Biochemist: One lysine stands out on this thioredoxin, a positive charge on a helix it shares with nearby glutamates. What does a nanobody make of that site?

The target's sequence is MANDINASDWEQKVMNSDKPVVVDFWHEQCVWCQRLNPVYEELSNEYDEASFLKLNGRAGPENMELSQKLGIMGTPTMKIFCQGREVGEIVGFRDKNNLKSEIDNLLGESEECLTQSSKV

The starting nanobody, numbered sequentially along its chain, is QVQLQESGGGLVQAGGSLRLSCAASEHIPNIEAVGWFRQAPGKEREFVAAIRNFGSSTYYADSVKGRFTISRDNAKRTQYLQMSSLKPEDTAVYYCAADTKLQAVTRPEFYDYWGQGTQVTVSS

Structural biologist: Every structure and outcome here is computed rather than measured. That lysine is Lys69, and it forms a salt bridge with the binder's Glu32 in CDR1. From CDR2, Arg52 pairs with the target's Glu11, Tyr59 rests against that same glutamate, and Phe54 lies across the target's helices. CDR3 reaches the target's Leu70, the loop residues Gln83 and Gly84, and Arg85 on the adjoining strand.

Biochemist: Does Phe54→Arg in the binder leave binding intact?

Structural biologist: No, it is predicted to impair binding. The phenylalanine nestles against the target's Ala7, Glu65, Leu66 and Lys69, whereas the mutant has no reliable placement. Arginine probably suits the nonpolar parts of that patch poorly, and Lys69 may repel it.

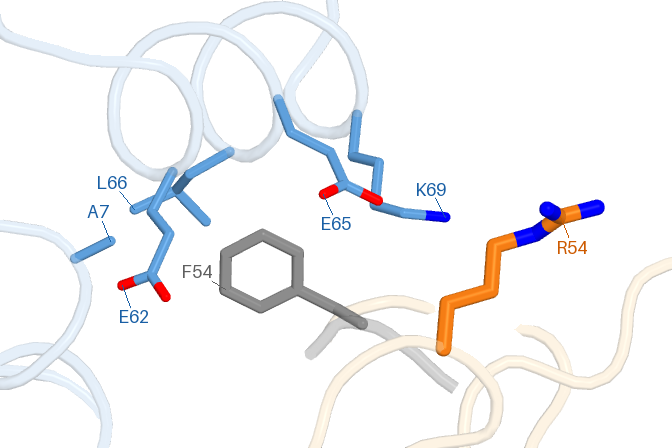
Phe54→Arg is laid onto the earlier pose, with the old side chain gray, the new one orange, and target residues including Ala7, Leu66 and Lys69 blue. In every panel, a dashed line is a polar contact in that particular model; only those that persist from model to model count as bonds in the text.

Biochemist: Any binding benefit from Phe54→Glu?

Structural biologist: None, it's a predicted liability. Glutamate could in principle pair with the target's Lys69, but it would also neighbor Glu65, and no dependable complex emerges. With both charges faring worse, I infer that this patch prefers a nonpolar partner.

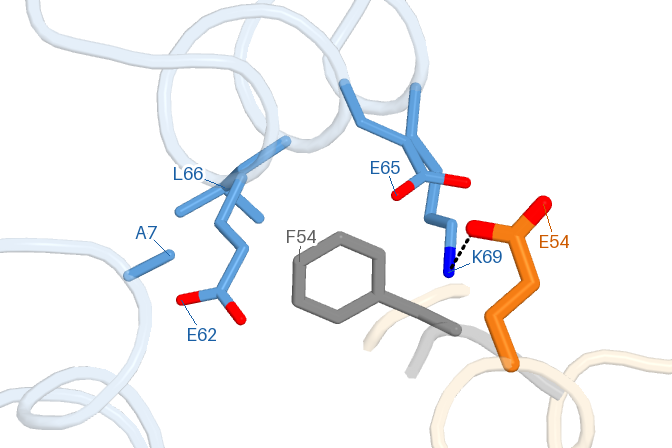
Phe54→Glu is shown with the target's Ala7, Glu65, Leu66 and Lys69.

Biochemist: Quick sanity check on Thr106→His in CDR3: gain, loss, or wash?

Structural biologist: A predicted loss. The threonine makes no consistent contact with the target, yet with histidine the binder's position becomes uncertain. The contacts don't explain this, though a bulkier ring might disturb the loop.

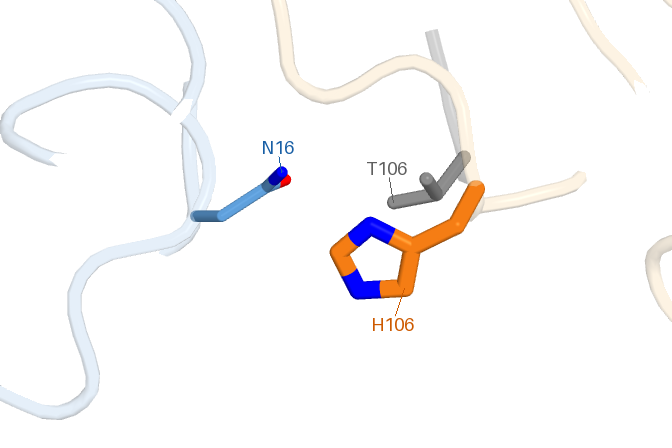
Thr106→His is shown with the target's Asn16.

Biochemist: Do Phe54→Tyr, Tyr59→Arg and Arg107→Thr together leave binding intact?

Structural biologist: No, predicted binding suffers, and the mutant cannot be placed with confidence. The substitutions alter the ring on the helical patch, the tyrosine against the target's Glu11, and a CDR3 arginine that hydrogen-bonds to the target's Gln83 and its backbone. Any of them could be responsible.

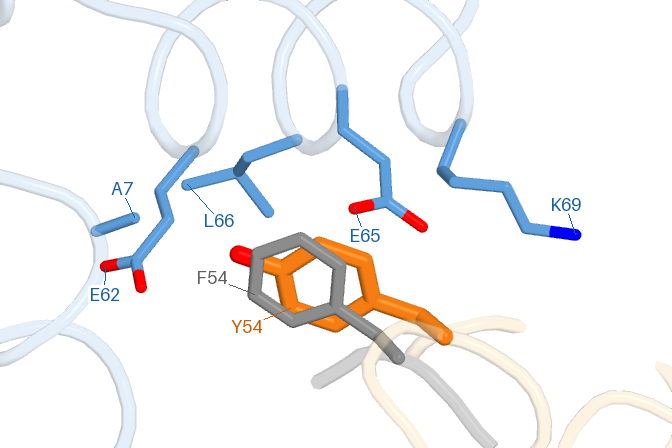
Phe54→Tyr is shown with the target's Ala7, Glu65, Leu66 and Lys69.

Biochemist: Any binding benefit from Glu109→Asp?

Structural biologist: No benefit and no harm are predicted. Either acid at this CDR3 position only grazes the target's Arg85, so shortening the side chain presumably changes little. The starting design remains the current lead.

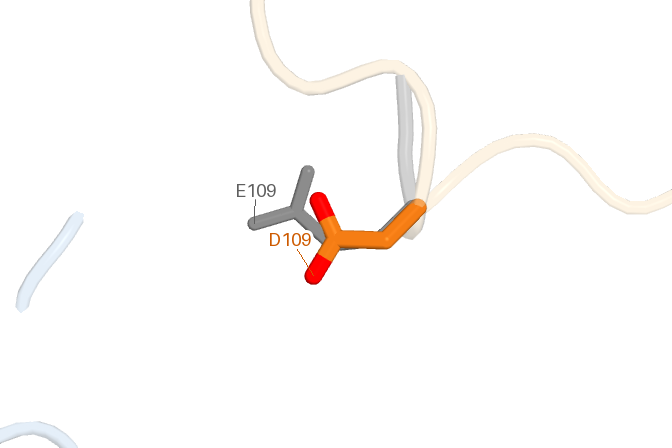
Glu109→Asp is shown with no target residue close enough to draw.

Biochemist: And Gly55→Leu in CDR2: gain, loss, or wash?

Structural biologist: A large predicted gain, making this the current lead. Glycine has no lasting contact, while leucine leans against the target's Glu62. The binder's Arg107 also settles against the target's Gln83. A glutamate has a nonpolar stem beneath its charge, so leucine plausibly extends the surface that neighboring Phe54 covers.

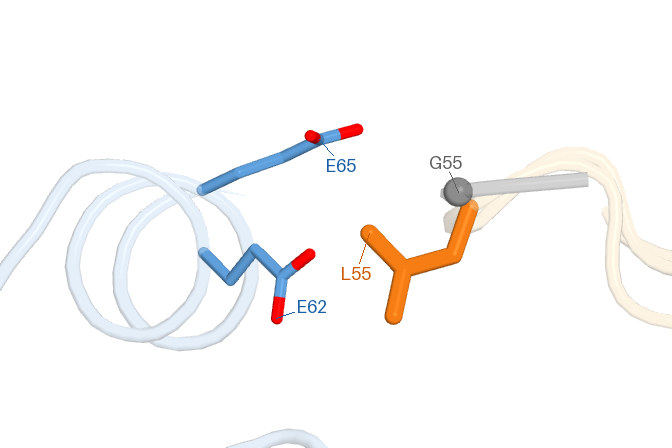
Gly55→Leu is shown with the target's Glu62 and Glu65.

Biochemist: Does Gln103→Asn in CDR3 leave binding intact?

Structural biologist: No, it badly impairs predicted binding. Glutamine hydrogen-bonds to the target's Arg85 and lies along it. Asparagine, one carbon shorter, merely brushes Met15, Gly84 and Arg85, apparently unable to reach.

Elsewhere, the binder's Tyr59 loses a hydrogen bond it makes to Glu11 in the current lead, and Arg107 loses its close fit against Gln83. New contacts from the binder's Ala104 to Met15 and Phe110 to Gly84 don't compensate.

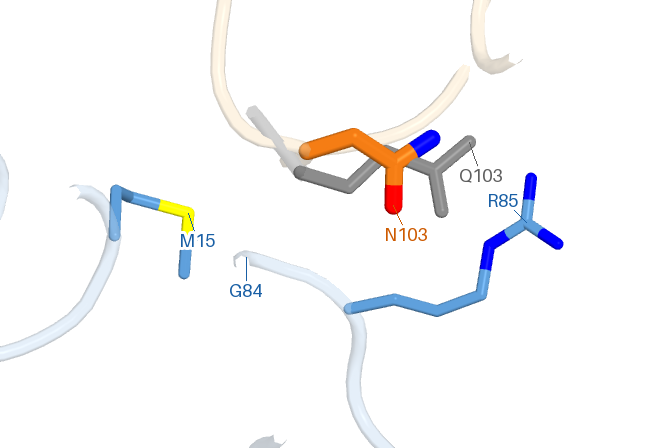
Gln103→Asn is shown with the target's Met15, Gly84 and Arg85.

Biochemist: Any binding benefit from Phe110→Tyr, also in CDR3?

Structural biologist: Yes, a predicted benefit, and this becomes the current lead. Phenylalanine rests on the target's Arg85. Tyrosine keeps that contact, touches the target's Gln83 and hydrogen-bonds to its backbone. The added hydroxyl seems to find a polar partner without displacing the ring.

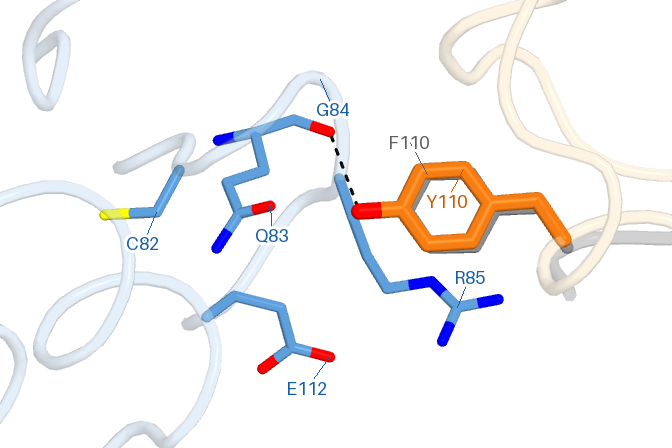
Phe110→Tyr is shown with the target's Gln83, Gly84 and Arg85.

Biochemist: What about Gln103→Asn with Tyr110 in place: gain, loss, or wash?

Structural biologist: A predicted loss. The hydrogen bond and close contact with the target's Arg85 again give way to glancing touches, and the binder's Tyr59 again loses its hydrogen bond to the target's Glu11. The shorter amide appears to fall short in either background.

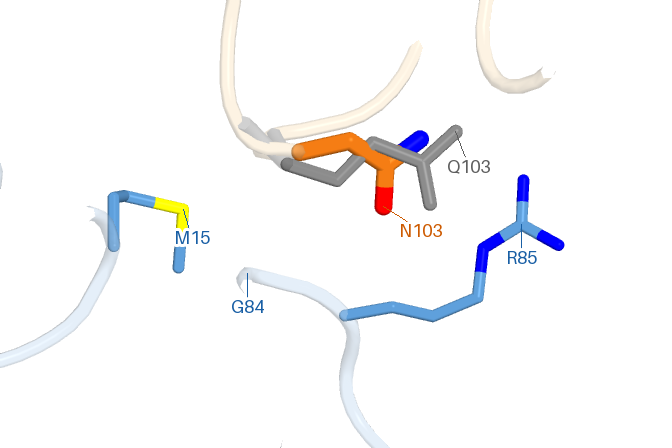
Gln103→Asn in the Tyr110 background is shown with the target's Met15, Gly84 and Arg85.

Biochemist: Do Asn53→Asp, Ala104→Arg and Glu109→Asp together leave binding intact?

Structural biologist: Yes, and they improve it in the prediction, so all three enter the current lead. In CDR2, Asn53 only skims the target's Lys69, whereas aspartate forms a salt bridge with it.

In CDR3, Arg104 keeps alanine's contact and backbone-to-backbone hydrogen bond with the target's Gly84. It also lies against Asn16 and Gln83 and hydrogen-bonds to the backbone of Met15 and Ser17, a natural role for a long side chain rich in donors. Asp109 stays peripheral, and the binder's Arg107 fits less closely against Gln83. This mutant alone can't apportion the credit.

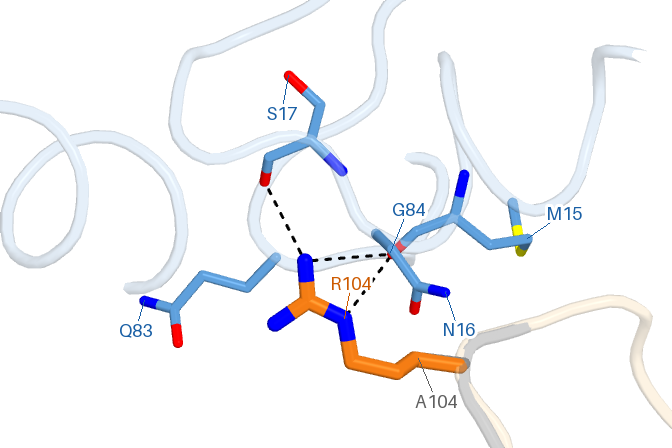
Ala104→Arg is shown with the target's Met15, Asn16, Ser17, Gln83 and Gly84.

Biochemist: Any binding benefit from combining Tyr59→Phe, Arg104→Tyr and Arg107→Thr?

Structural biologist: None, they're a serious predicted liability, with no trustworthy binding arrangement. They remove the side chains' hydrogen-bonding groups that serve the target's Glu11, the Met15 and Ser17 backbone, and Gln83, respectively. Those losses may add up, but I can't separate them.

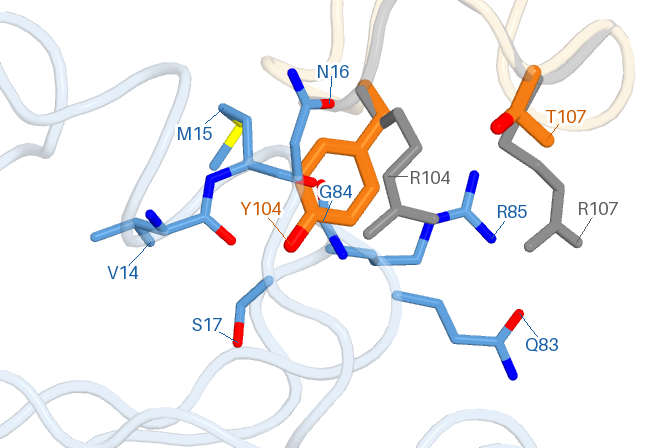
Arg104→Tyr and Arg107→Thr are laid onto the earlier pose, near the target's Met15, Asn16, Ser17 and Gln83.

Biochemist: Quick check on Arg104→Gln alone: gain, loss, or wash?

Structural biologist: A large predicted loss. Glutamine retains the interactions with the target's Gly84 and hydrogen-bonds to Asn16, but gives up the Met15 and Ser17 backbone bonds and the Gln83 contact. The binder's Gln103 also lies less snugly on the target's Arg85, and its Asp53 comes close to the like-charged Glu65. This suggests that arginine's reach and donors help seat the whole binder.

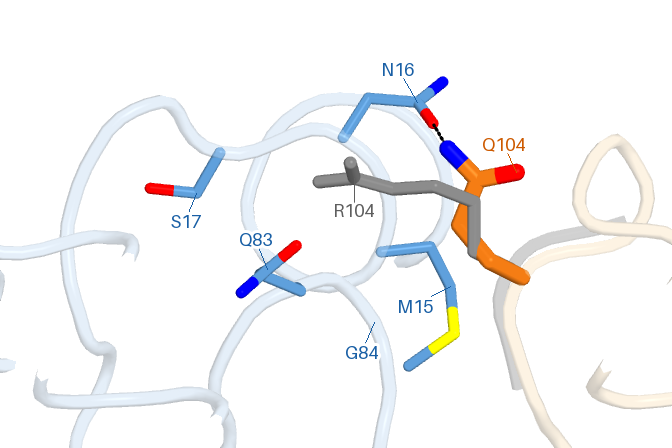
Arg104→Gln is shown with the target's Met15, Asn16, Ser17, Gln83 and Gly84.

Biochemist: Does the reversion Tyr110→Phe leave binding intact?

Structural biologist: No, it weakens predicted binding. The ring still rests on the target's Arg85, but the hydrogen bond to the Gln83 backbone disappears. That mirrors the forward substitution and supports a real role for the hydroxyl in these models.

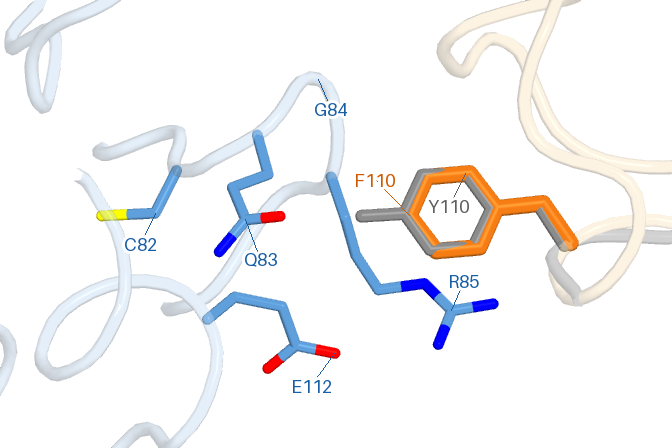
Tyr110→Phe is shown with the target's Gln83, Gly84 and Arg85.

Biochemist: Any binding benefit from Arg52→Pro, Val105→His and Tyr110→Trp together?

Structural biologist: None, the predicted penalty is large and the binding position is unresolved. Proline cannot replace the salt bridge from Arg52 to the target's Glu11, and may distort CDR2. Histidine adds bulk where valine lightly meets Glu11, and tryptophan lacks the hydroxyl used at the target's Gln83. No single culprit can be named.

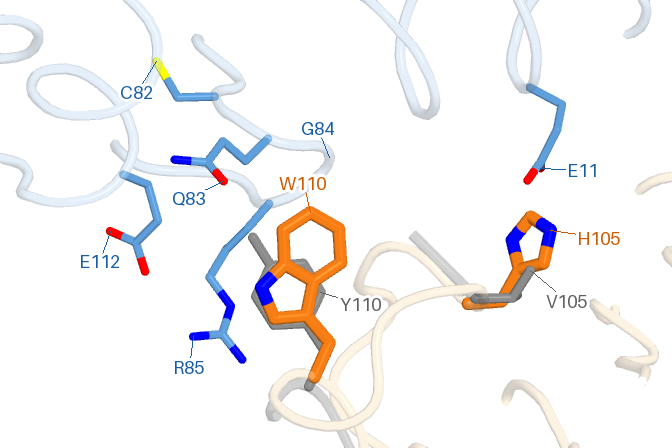
Tyr110→Trp and Val105→His are laid onto the earlier pose, with the target's Glu11, Gln83 and Arg85.

Biochemist: Tyr110→Gln by itself: gain, loss, or wash?

Structural biologist: A large predicted loss, with no convincing complex to inspect. Glutamine can hydrogen-bond, but it lacks the flat ring that lies on the target's Arg85. Since phenylalanine costs less, I infer that the ring provides the footing and the hydroxyl adds to it.

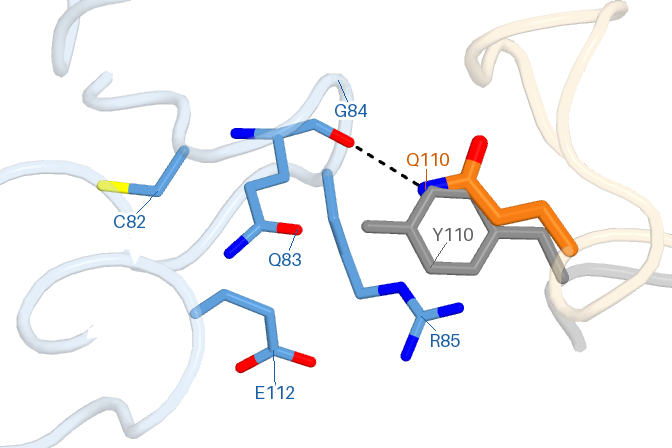
Tyr110→Gln is shown with the target's Gln83, Arg85 and Glu112.

Biochemist: Do Arg52→Lys, Arg104→Gln and Tyr110→Leu together leave binding intact?

Structural biologist: No, predicted binding is far poorer, and the mutant finds no secure placement. Lysine keeps the charge that pairs with the target's Glu11 but changes its geometry, and leucine offers Arg85 and Gln83 neither ring nor hydroxyl. Arg104→Gln is already costly alone, so this says little about the other two.

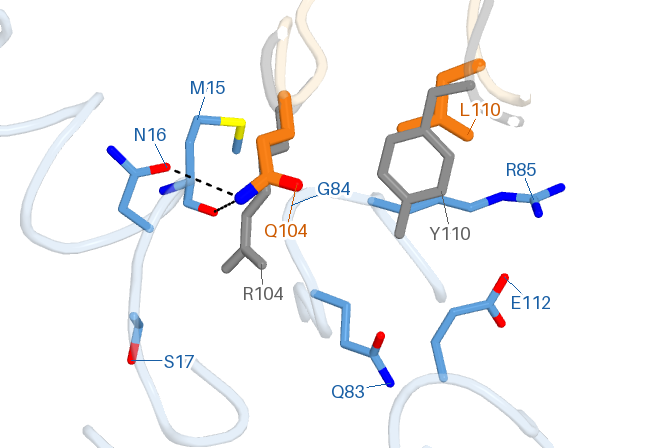
Arg104→Gln and Tyr110→Leu are shown with the target's Met15, Asn16, Ser17, Gln83 and Arg85.

Biochemist: Any binding benefit from Gln103→Leu?

Structural biologist: None, it's a major predicted liability. Leucine still lies against the target's Arg85 but cannot hydrogen-bond to it. Taken with asparagine, this suggests that the position needs both a polar tip and the length to deliver it.

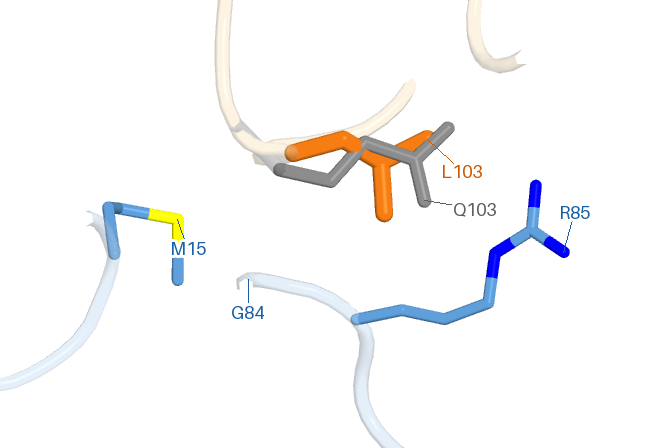
Gln103→Leu is shown with the target's Met15, Gly84 and Arg85.

Biochemist: Quick sanity check on Phe54→Gly: gain, loss, or wash?

Structural biologist: A large predicted loss. Glycine leaves the target's Ala7 and Leu66 uncovered and hardly reaches Glu65 and Lys69. The binder's Asp53 trades its salt bridge with Lys69 for a backbone hydrogen bond, and Leu55 comes away from the target's Glu62. The ring appears to position its neighbors as well as cover the patch.

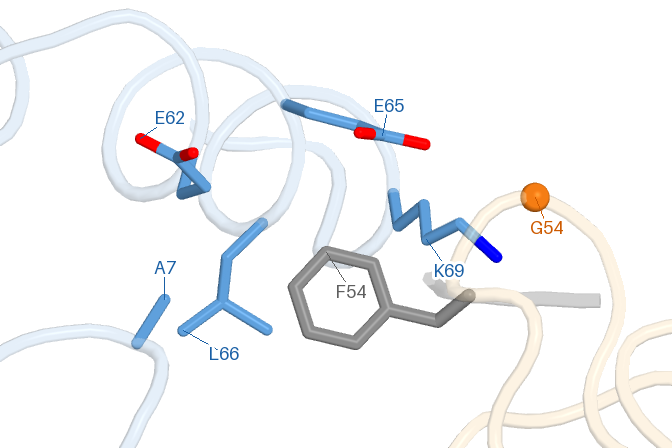
Phe54→Gly is shown with the target's Ala7, Glu62, Glu65, Leu66 and Lys69.

Biochemist: Which design comes out best overall?

Structural biologist: The one carrying Asn53→Asp, Gly55→Leu, Ala104→Arg, Glu109→Asp and Phe110→Tyr. Its interface is confidently modelled, and its predicted binding is far better than the starting design's.

Its sequence is QVQLQESGGGLVQAGGSLRLSCAASEHIPNIEAVGWFRQAPGKEREFVAAIRDFLSSTYYADSVKGRFTISRDNAKRTQYLQMSSLKPEDTAVYYCAADTKLQRVTRPDYYDYWGQGTQVTVSS

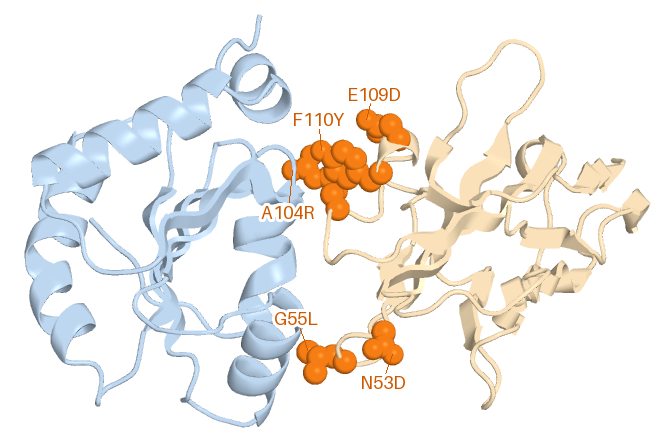
The whole final complex shows the target in pale blue and the binder in pale orange, with side chains that differ from the start as orange spheres.

Biochemist: So what does this target want from a binder?

Structural biologist: On the helices, the predictions favor a nonpolar ring at binder position 54, over the target's Ala7, Glu65, Leu66 and Lys69, with leucine at 55 against Glu62. Around these, the binder's Glu32 and Asp53 pair with Lys69, while Arg52 and Tyr59 engage Glu11, although none of those is tested in isolation.

Across the target's loops and strand, they favor side chains with reach and hydrogen-bonding tips. That means glutamine at 103 for Arg85, arginine at 104 for the Met15 and Ser17 backbone, and tyrosine at 110, with its ring on Arg85 and its hydroxyl at the Gln83 backbone. The binder's Arg107 also bonds to Gln83, and either acid serves at 109.

They argue against charge or glycine at 54, a shorter or purely nonpolar side chain at 103, glutamine at 104, histidine at 106, and giving up either the ring or the hydroxyl at 110.